# Tuning a nanobody against a sigma-70 domain protein

The target is an RNA polymerase sigma-70 domain-containing protein from Bacillota, possibly just one domain of it: MAGFLSSLAFFIKQLSLLVSYVKNNAFPQPLSPSEEKYYLQRMAEGDLEARNLLIEHNLRLVAHIVKKFENTGEDQEDLISTGTIGLIKAIESFSEGKGTKLATYAARCIENEIFMSLDMHECNRMM

The starting binder is a 116-residue nanobody: QVQLQESGGGLVQPGGSLRLSCAASGDVDSILSVGWYRQSPGKQRELVATINSAGMTKHVYSVKGRFTISRENAKNAWYLQMNSLKPEDTGVYYCHAAFVDLTESWGQGTQVTVSS

Structure prediction before any mutation:
């Protein structure tokens, strides 16, 4: 119960940060390659603060990807929520040494999550 | 750096068909997704259809069942097959590529006119 509420609070914080960054058109700069490598290693060792920092410094990917759907009639809050879930999954599942950059992997995970969610919405409406 | 070149636009009667093509040159491996946008007279540019690097597609409601986005990996080309065209489909159609580094590239656009 407490772990669920803590994860929900973090998720809501990320949504609030995303809205603020989009409104101000000012995203934090991406981590440098050395910073990214450092925090990825810390996360692999169980450091939750490193995980959270990696998520926060990649929120711009969610905003960028969601923007292409803004005039499609999809609910923007749903798109942002779904994209943020995709980012969190990507950060938690990323594996160094496969030749793919974190941002590339995360961007694909974010898009895939959004596309899967849109398909489920269409299925539910048809039922 | 990626450059996009659209082709296939033209004048067509209502109910007709057109196939738009978008050819990409340069570092195409950095492309996250490709989309077709259109700008109708007096309106903002809007998404029509998009396809991601996994081949999943999405079409906006107004064109679903009539338009189909696809890609041909061997040619680094993307297509929009437009069937059952209506006068409200008239506009300039742009190919758009999104990249993982938050950059994007647009083609110069191709005119589609649906009129009697």
């Amino acid at each position: 119960m407490a772990g669920f509420l803590s994860s929900l609070a973090f998720f809501i914080k990320q949504l609030s940060l995303l809205v603020s960054y989009v409104k101000n058109n000012a995203f934090p700069q991406p981590l440098s390659p050395s910073e990214e490598k450092y925090y990825l290693q810390r996360m692999a060792e169980g450091d939750l603060e490193a995980r959270n920092l990696l998520i926060e410094h990649n929120l711009r990917l969610v905003a960028h990807i969601v923007k292409k759907f803004e005039n499609t009639g999809e609910d923007q809050e749903d798109l942002i929520s779904t994209g943020t879930i995709g980012l969190i999954k990507a950060i938690e599942s990323f594996s160094e040494g496969k030749g793919t950059k974190l941002a590339t992997y995360a961007a694909r995970c974010i898009e895939n999550e959004i596309f899967m969610s849109l398909d489920m919405h269409e299925c539910n409406r048809m039922m | 750096q990626v450059q996009l070149q659209e082709s296939g636009g033209g004048l067509v009667q209502p109910g007709g068909s057109l196939r738009l093509s978008c050819a990409a040159s340069g570092d195409v491996d950095s492309i996250l997704s490709v989309g077709w946008y259109r700008q109708s007279p007096g309106k903002q540019r809007e998404l029509v259809a998009t396809i991601n690097s996994a081949g999943m597609t999405k079409h906006v409601y107004s064109v679903k069942g009539r338009f189909t986005i696809s890609r041909e990996n061997a040619k680094n080309a993307w297509y929009l097959q437009m069937n059952s065209l209506k006068p409200e489909d008239t506009g300039v159609y742009y190919c758009h590529a999104a990249f993982v580094d938050l950059t994007e590239s647009w083609g110069q656009g191709t005119q589609v006119t649906v009129s009697s």

The site is mostly helical. It spans target residues L61 to F69 and A103 to E122, along with a loop carrying T72 and E74. Nonpolar side chains such as I65 and F115 share this surface with charged ones such as K68, R108 and E111.

Every structure and outcome here is a computer prediction, not a measurement. Each candidate makes its swaps in the nanobody and is compared with the current lead, initially the starting sequence. Numbering runs sequentially along each chain, without an antibody scheme.

## 1. T57R

T57, in CDR2, only grazes the target's F115. The binder with T57R is predicted to underperform the current lead. No reliable pose emerges, and so faint an original contact does little to explain why.

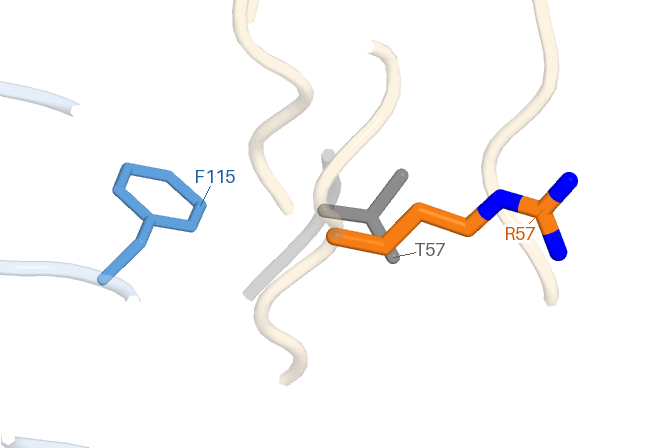
T57R beside target F115, with the old side chain gray, the new one orange and target residues blue. Each close-up shows one of several predicted models, with close polar atoms joined by dashes; the text goes by what most predictions agree on, which may be fewer bonds.

## 2. K58S

K58, also in CDR2, rests against target F115 and L118 and forms a salt bridge with E122. Of the current lead and the K58S variant, the better predicted binder is the lead. The variant's placement is uncertain. Serine is probably too short to reach the surface that lysine covers.

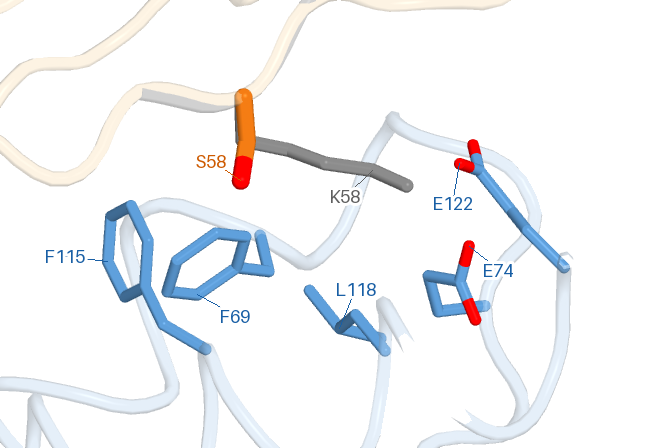
K58S, laid onto the earlier pose, with target F115, L118 and E122.

## 3. S33T

S33, in CDR1, hydrogen-bonds to target K68 and E111. When S33T is modeled, the complex is destabilized, with no dependable pose. Threonine keeps the hydroxyl, so its extra methyl may crowd this polar spot.

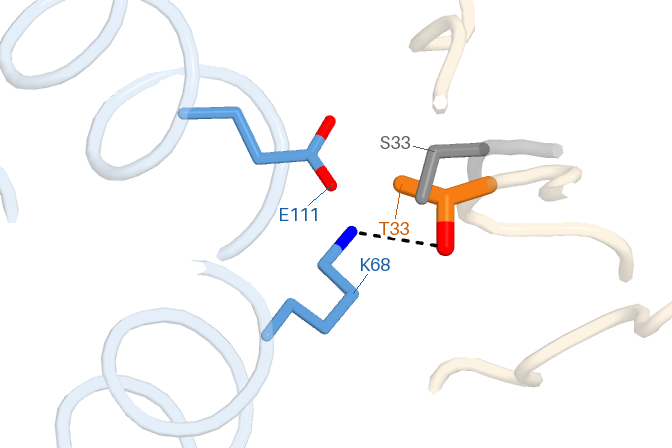
S33T with target K68 and E111.

## 4. A54S and A98L

Neither A54 in CDR2 nor A98 in CDR3 makes steady contact with the target. The binder with both swaps is predicted to outbind the current lead, and takes its place.

S54 brushes target N112, and L98 brushes I65. The framework engages too: Y37 hydrogen-bonds to the backbone of target K68, and L47 meets F69. In CDR2, T50 gains a hydrogen bond to K68. The nanobody may be seated more snugly, though neither swap can be credited alone.

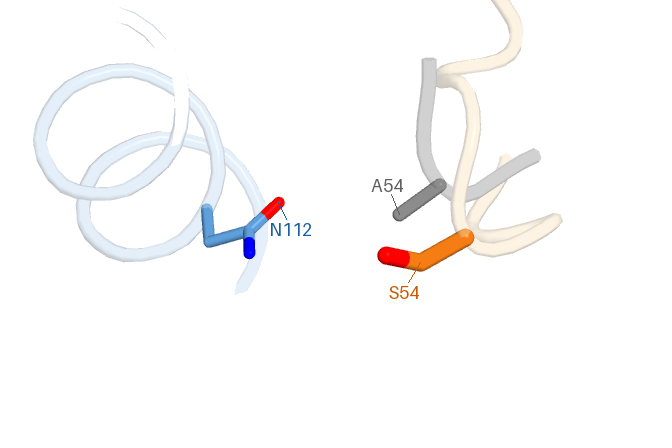
A54S with target N112.

## 5. S53A

S53, in CDR2, hydrogen-bonds to target R108. Between the current lead and the S53A variant, the prediction has no clear favorite, so the lead stays.

Alanine makes no steady contact. Meanwhile, the binder's K58 trades target F115 for a salt bridge with E74, and the backbone of its L102 hydrogen-bonds to target H64. The bond to R108 is either worth little or offset by these shifts.

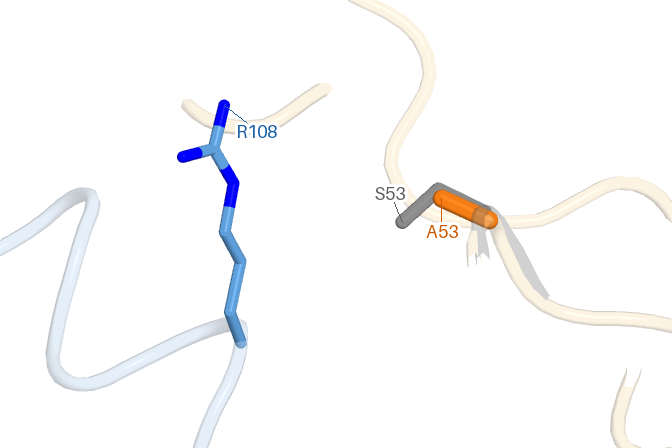
S53A with target R108.

## 6. L102M

L102, in CDR3, lies against target L61 and H64. Modeling L102M stabilizes the complex, and this candidate becomes the current lead. Methionine keeps both contacts and adds I65. Its longer, flexible side chain probably follows this largely nonpolar helix face better than branched leucine does.

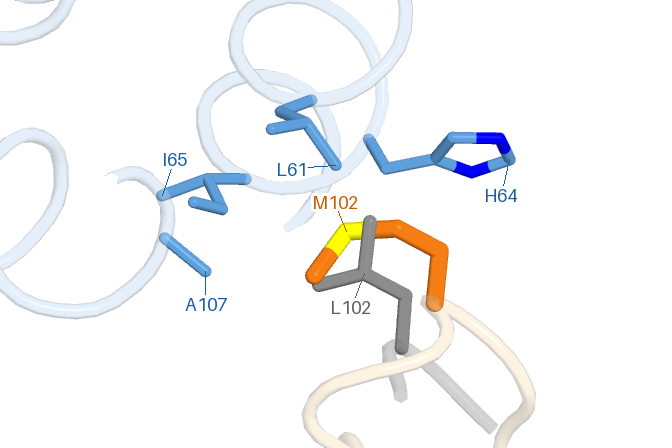
L102M with target L61, H64 and I65.

## 7. S54F

The binder's S54 lightly touches target N112. With S54F, it is expected to bind less well than the current lead. Phenylalanine does press against N112, but a large nonpolar ring is likely a poor partner for that polar amide. Closer contact need not mean a better fit.

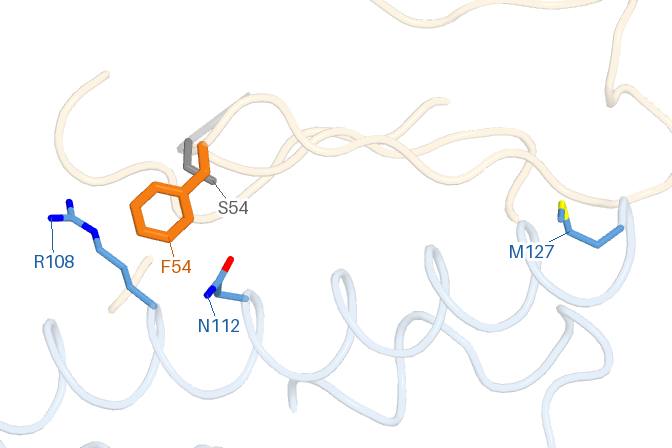
S54F with target R108 and N112.

## 8. M56L

M56, in CDR2, covers target N112, F115 and M116. Neither the current lead nor the M56L variant stands out as the better predicted binder, and methionine stays. Leucine retains N112 and F115 but loses M116, suggesting that this last contact matters little.

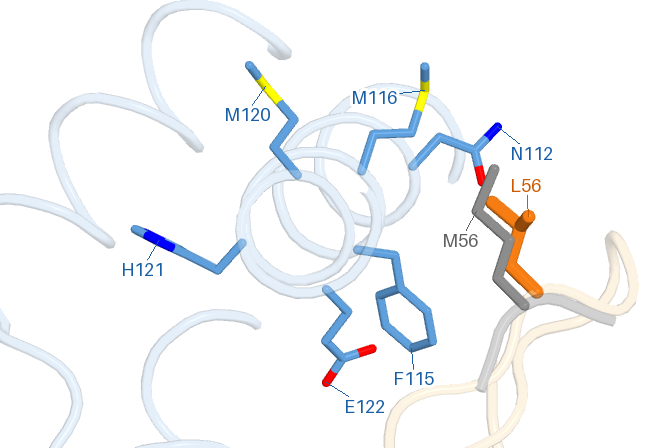
M56L with target N112, F115 and M116.

## 9. V100W

V100, in CDR3, sits against target T104. When V100W is modeled, the complex is strongly destabilized. No trustworthy pose remains, perhaps because tryptophan's double ring cannot fit where valine meets the helix.

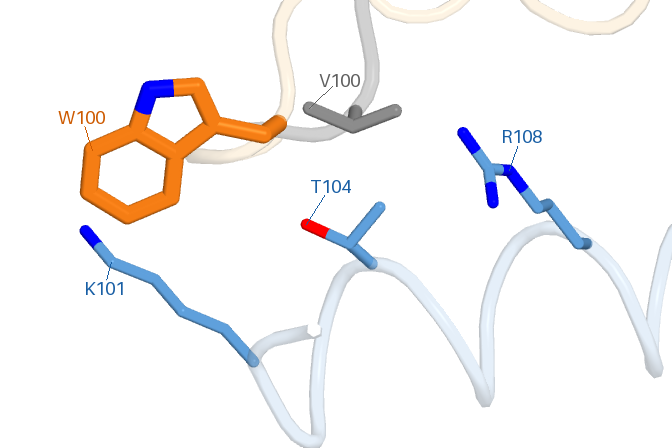
V100W with target K101, T104 and R108.

## 10. S33K

This swap puts lysine in place of the serine that hydrogen-bonds to target K68 and E111. The S33K binder is predicted to fall far behind the current lead, and its pose is unresolved. Lysine could in principle pair with E111, but it also brings a positive charge toward K68. Since threonine also fares poorly, limited room is a plausible shared cause.

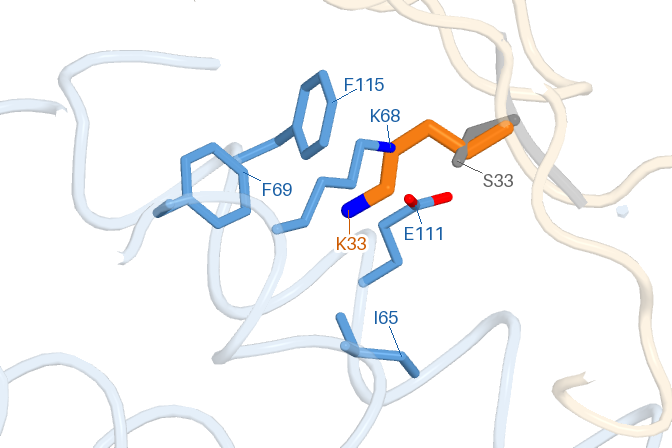
S33K, laid onto the earlier pose, with target K68, E111 and F115.

## 11. T50V

The binder's T50 hydrogen-bonds to target K68 and nestles against F69 and F115. Of the current lead and the T50V variant, the prediction favors the lead. Valine has nearly the same shape and touches all three residues, but has no hydroxyl. The lost hydrogen bond is the likely cost.

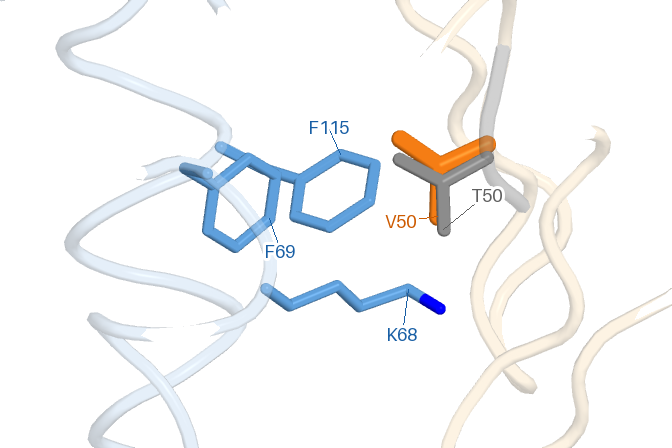
T50V with target K68, F69 and F115.

## 12. L32M

L32, in CDR1, fits among target I65, A107, R108 and E111. Modeling L32M leaves the complex much less stable. Methionine holds only I65 and A107, and the binder's L98 also loses its contact with I65. The exchange that helps at position 102 seems unsuited here, where leucine's branched shape may fill the space better.

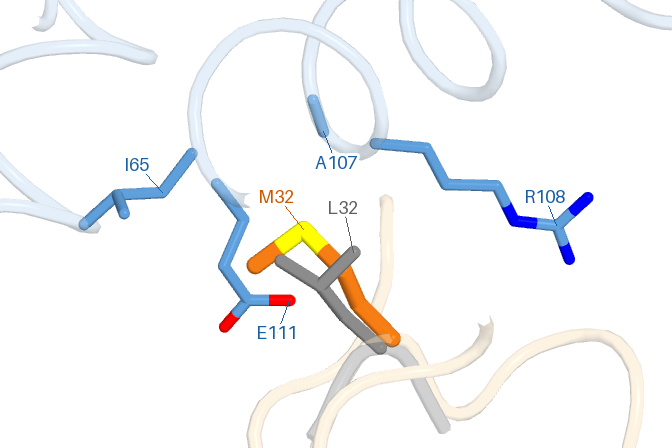
L32M with target I65, A107, R108 and E111.

## 13. T57L

Leucine replaces T57, which sits at the fringe of target F115. The binder with T57L is predicted to roughly match the current lead, which stays. Leucine skims target F115 and M120, while the neighboring K58 loses F115. Such glancing contacts probably add little.

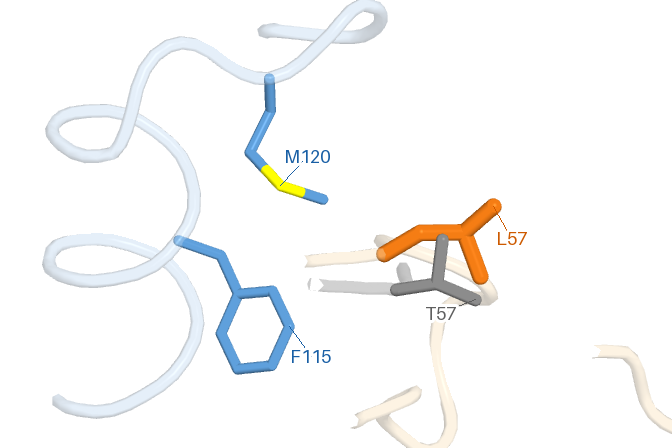
T57L with target F115 and M120.

## 14. V100R

Arginine takes the place of the binder's V100, against target T104. Of the current lead and this variant, the lead is by far the better predicted binder. The variant finds no convincing pose. Repulsion from nearby target R108 may contribute, but bulk is the simpler explanation, since uncharged tryptophan does badly too.

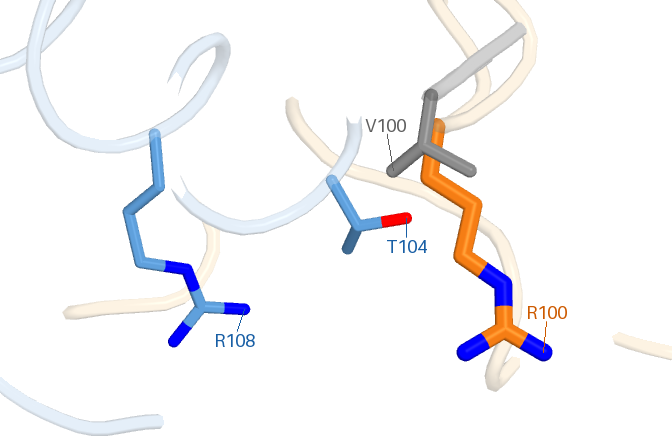
V100R with target T104 and R108.

## 15. T57I and L98I

The binder's T57 just reaches target F115, and its L98 leans on I65. With isoleucine at both positions, the modeled complex is sharply destabilized and has no reliable pose. Isoleucine branches closer to the backbone than leucine, which could spoil the fit against I65, but the two swaps' effects cannot be separated.

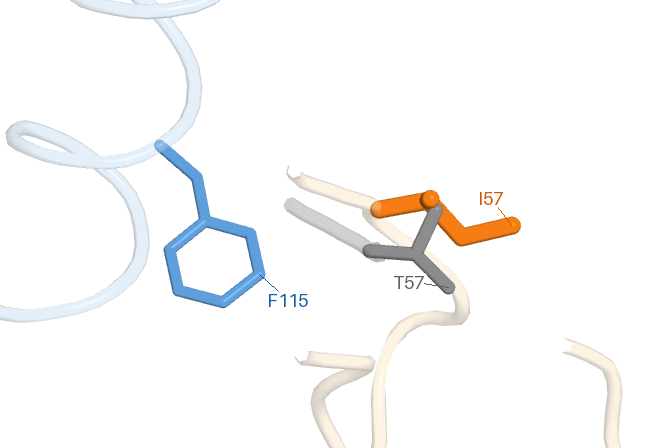
T57I with target F115.

## 16. K58Y

In the current lead, K58 lies along target F115, L118 and M120 and hydrogen-bonds to the backbone of L118. The binder with K58Y is predicted to outbind the lead, and replaces it.

Tyrosine keeps L118, contacts F69 and E74, and hydrogen-bonds to E74. The binder's L98 gains contact with target K68, while its Y37 loses the bond to that residue's backbone. A ring tipped with a hydroxyl seems to suit this mixed surface. Taken with K58S, this suggests that reach and packing matter more than positive charge.

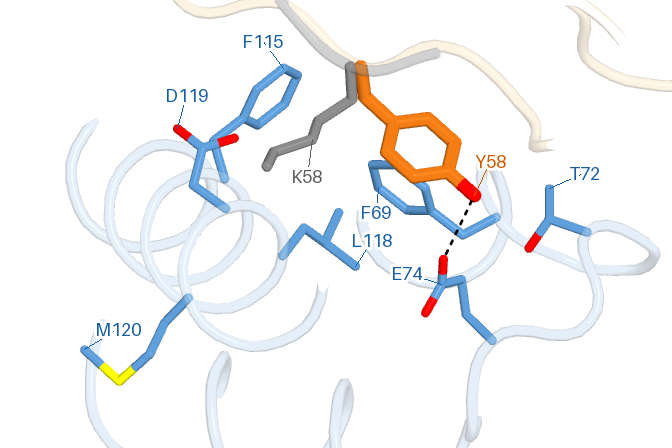
K58Y with target F69, E74, F115 and L118.

## What this target wants

The best design carries A54S, K58Y, A98L and L102M. It has a confidently modeled interface and is predicted to bind far better than the start.

Its sequence is: QVQLQESGGGLVQPGGSLRLSCAASGDVDSILSVGWYRQSPGKQRELVATINSSGMTYHVYSVKGRFTISRENAKNAWYLQMNSLKPEDTGVYYCHALFVDMTESWGQGTQVTVSS

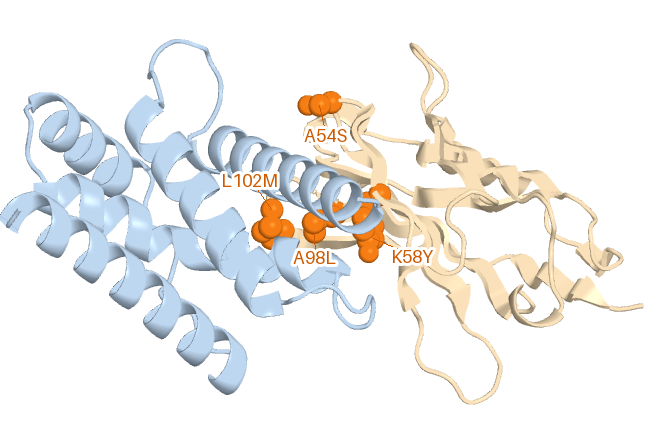
The final complex, with the target pale blue, the binder pale orange and the changed side chains as orange spheres.

The predictions favor closely fitted nonpolar side chains against the target's helices. In the binder, that means leucine at 32 between I65 and the A107 to E111 stretch, compact valine at 100 against T104, and methionine at 102 across L61, H64 and I65. Leucine at 98 adds contact with I65 and K68, though its benefit is seen only together with S54. At 56, either methionine or leucine serves against F115.

They also favor hydroxyls facing the target's polar groups: S33 at K68 and E111, T50 at K68, S54 at N112, and Y58 at E74, with its ring against F69 and L118. The framework's L47 and V60 round out the site at target T72.

Alanine at binder position 53 and leucine at 57 look tolerable but bring no gain. The predictions argue against enlarging 33 or 100, shrinking 58 to serine, removing the hydroxyl at 50, and pairing isoleucines at 57 and 98. They also disfavor methionine at 32, phenylalanine at 54 and arginine at 57.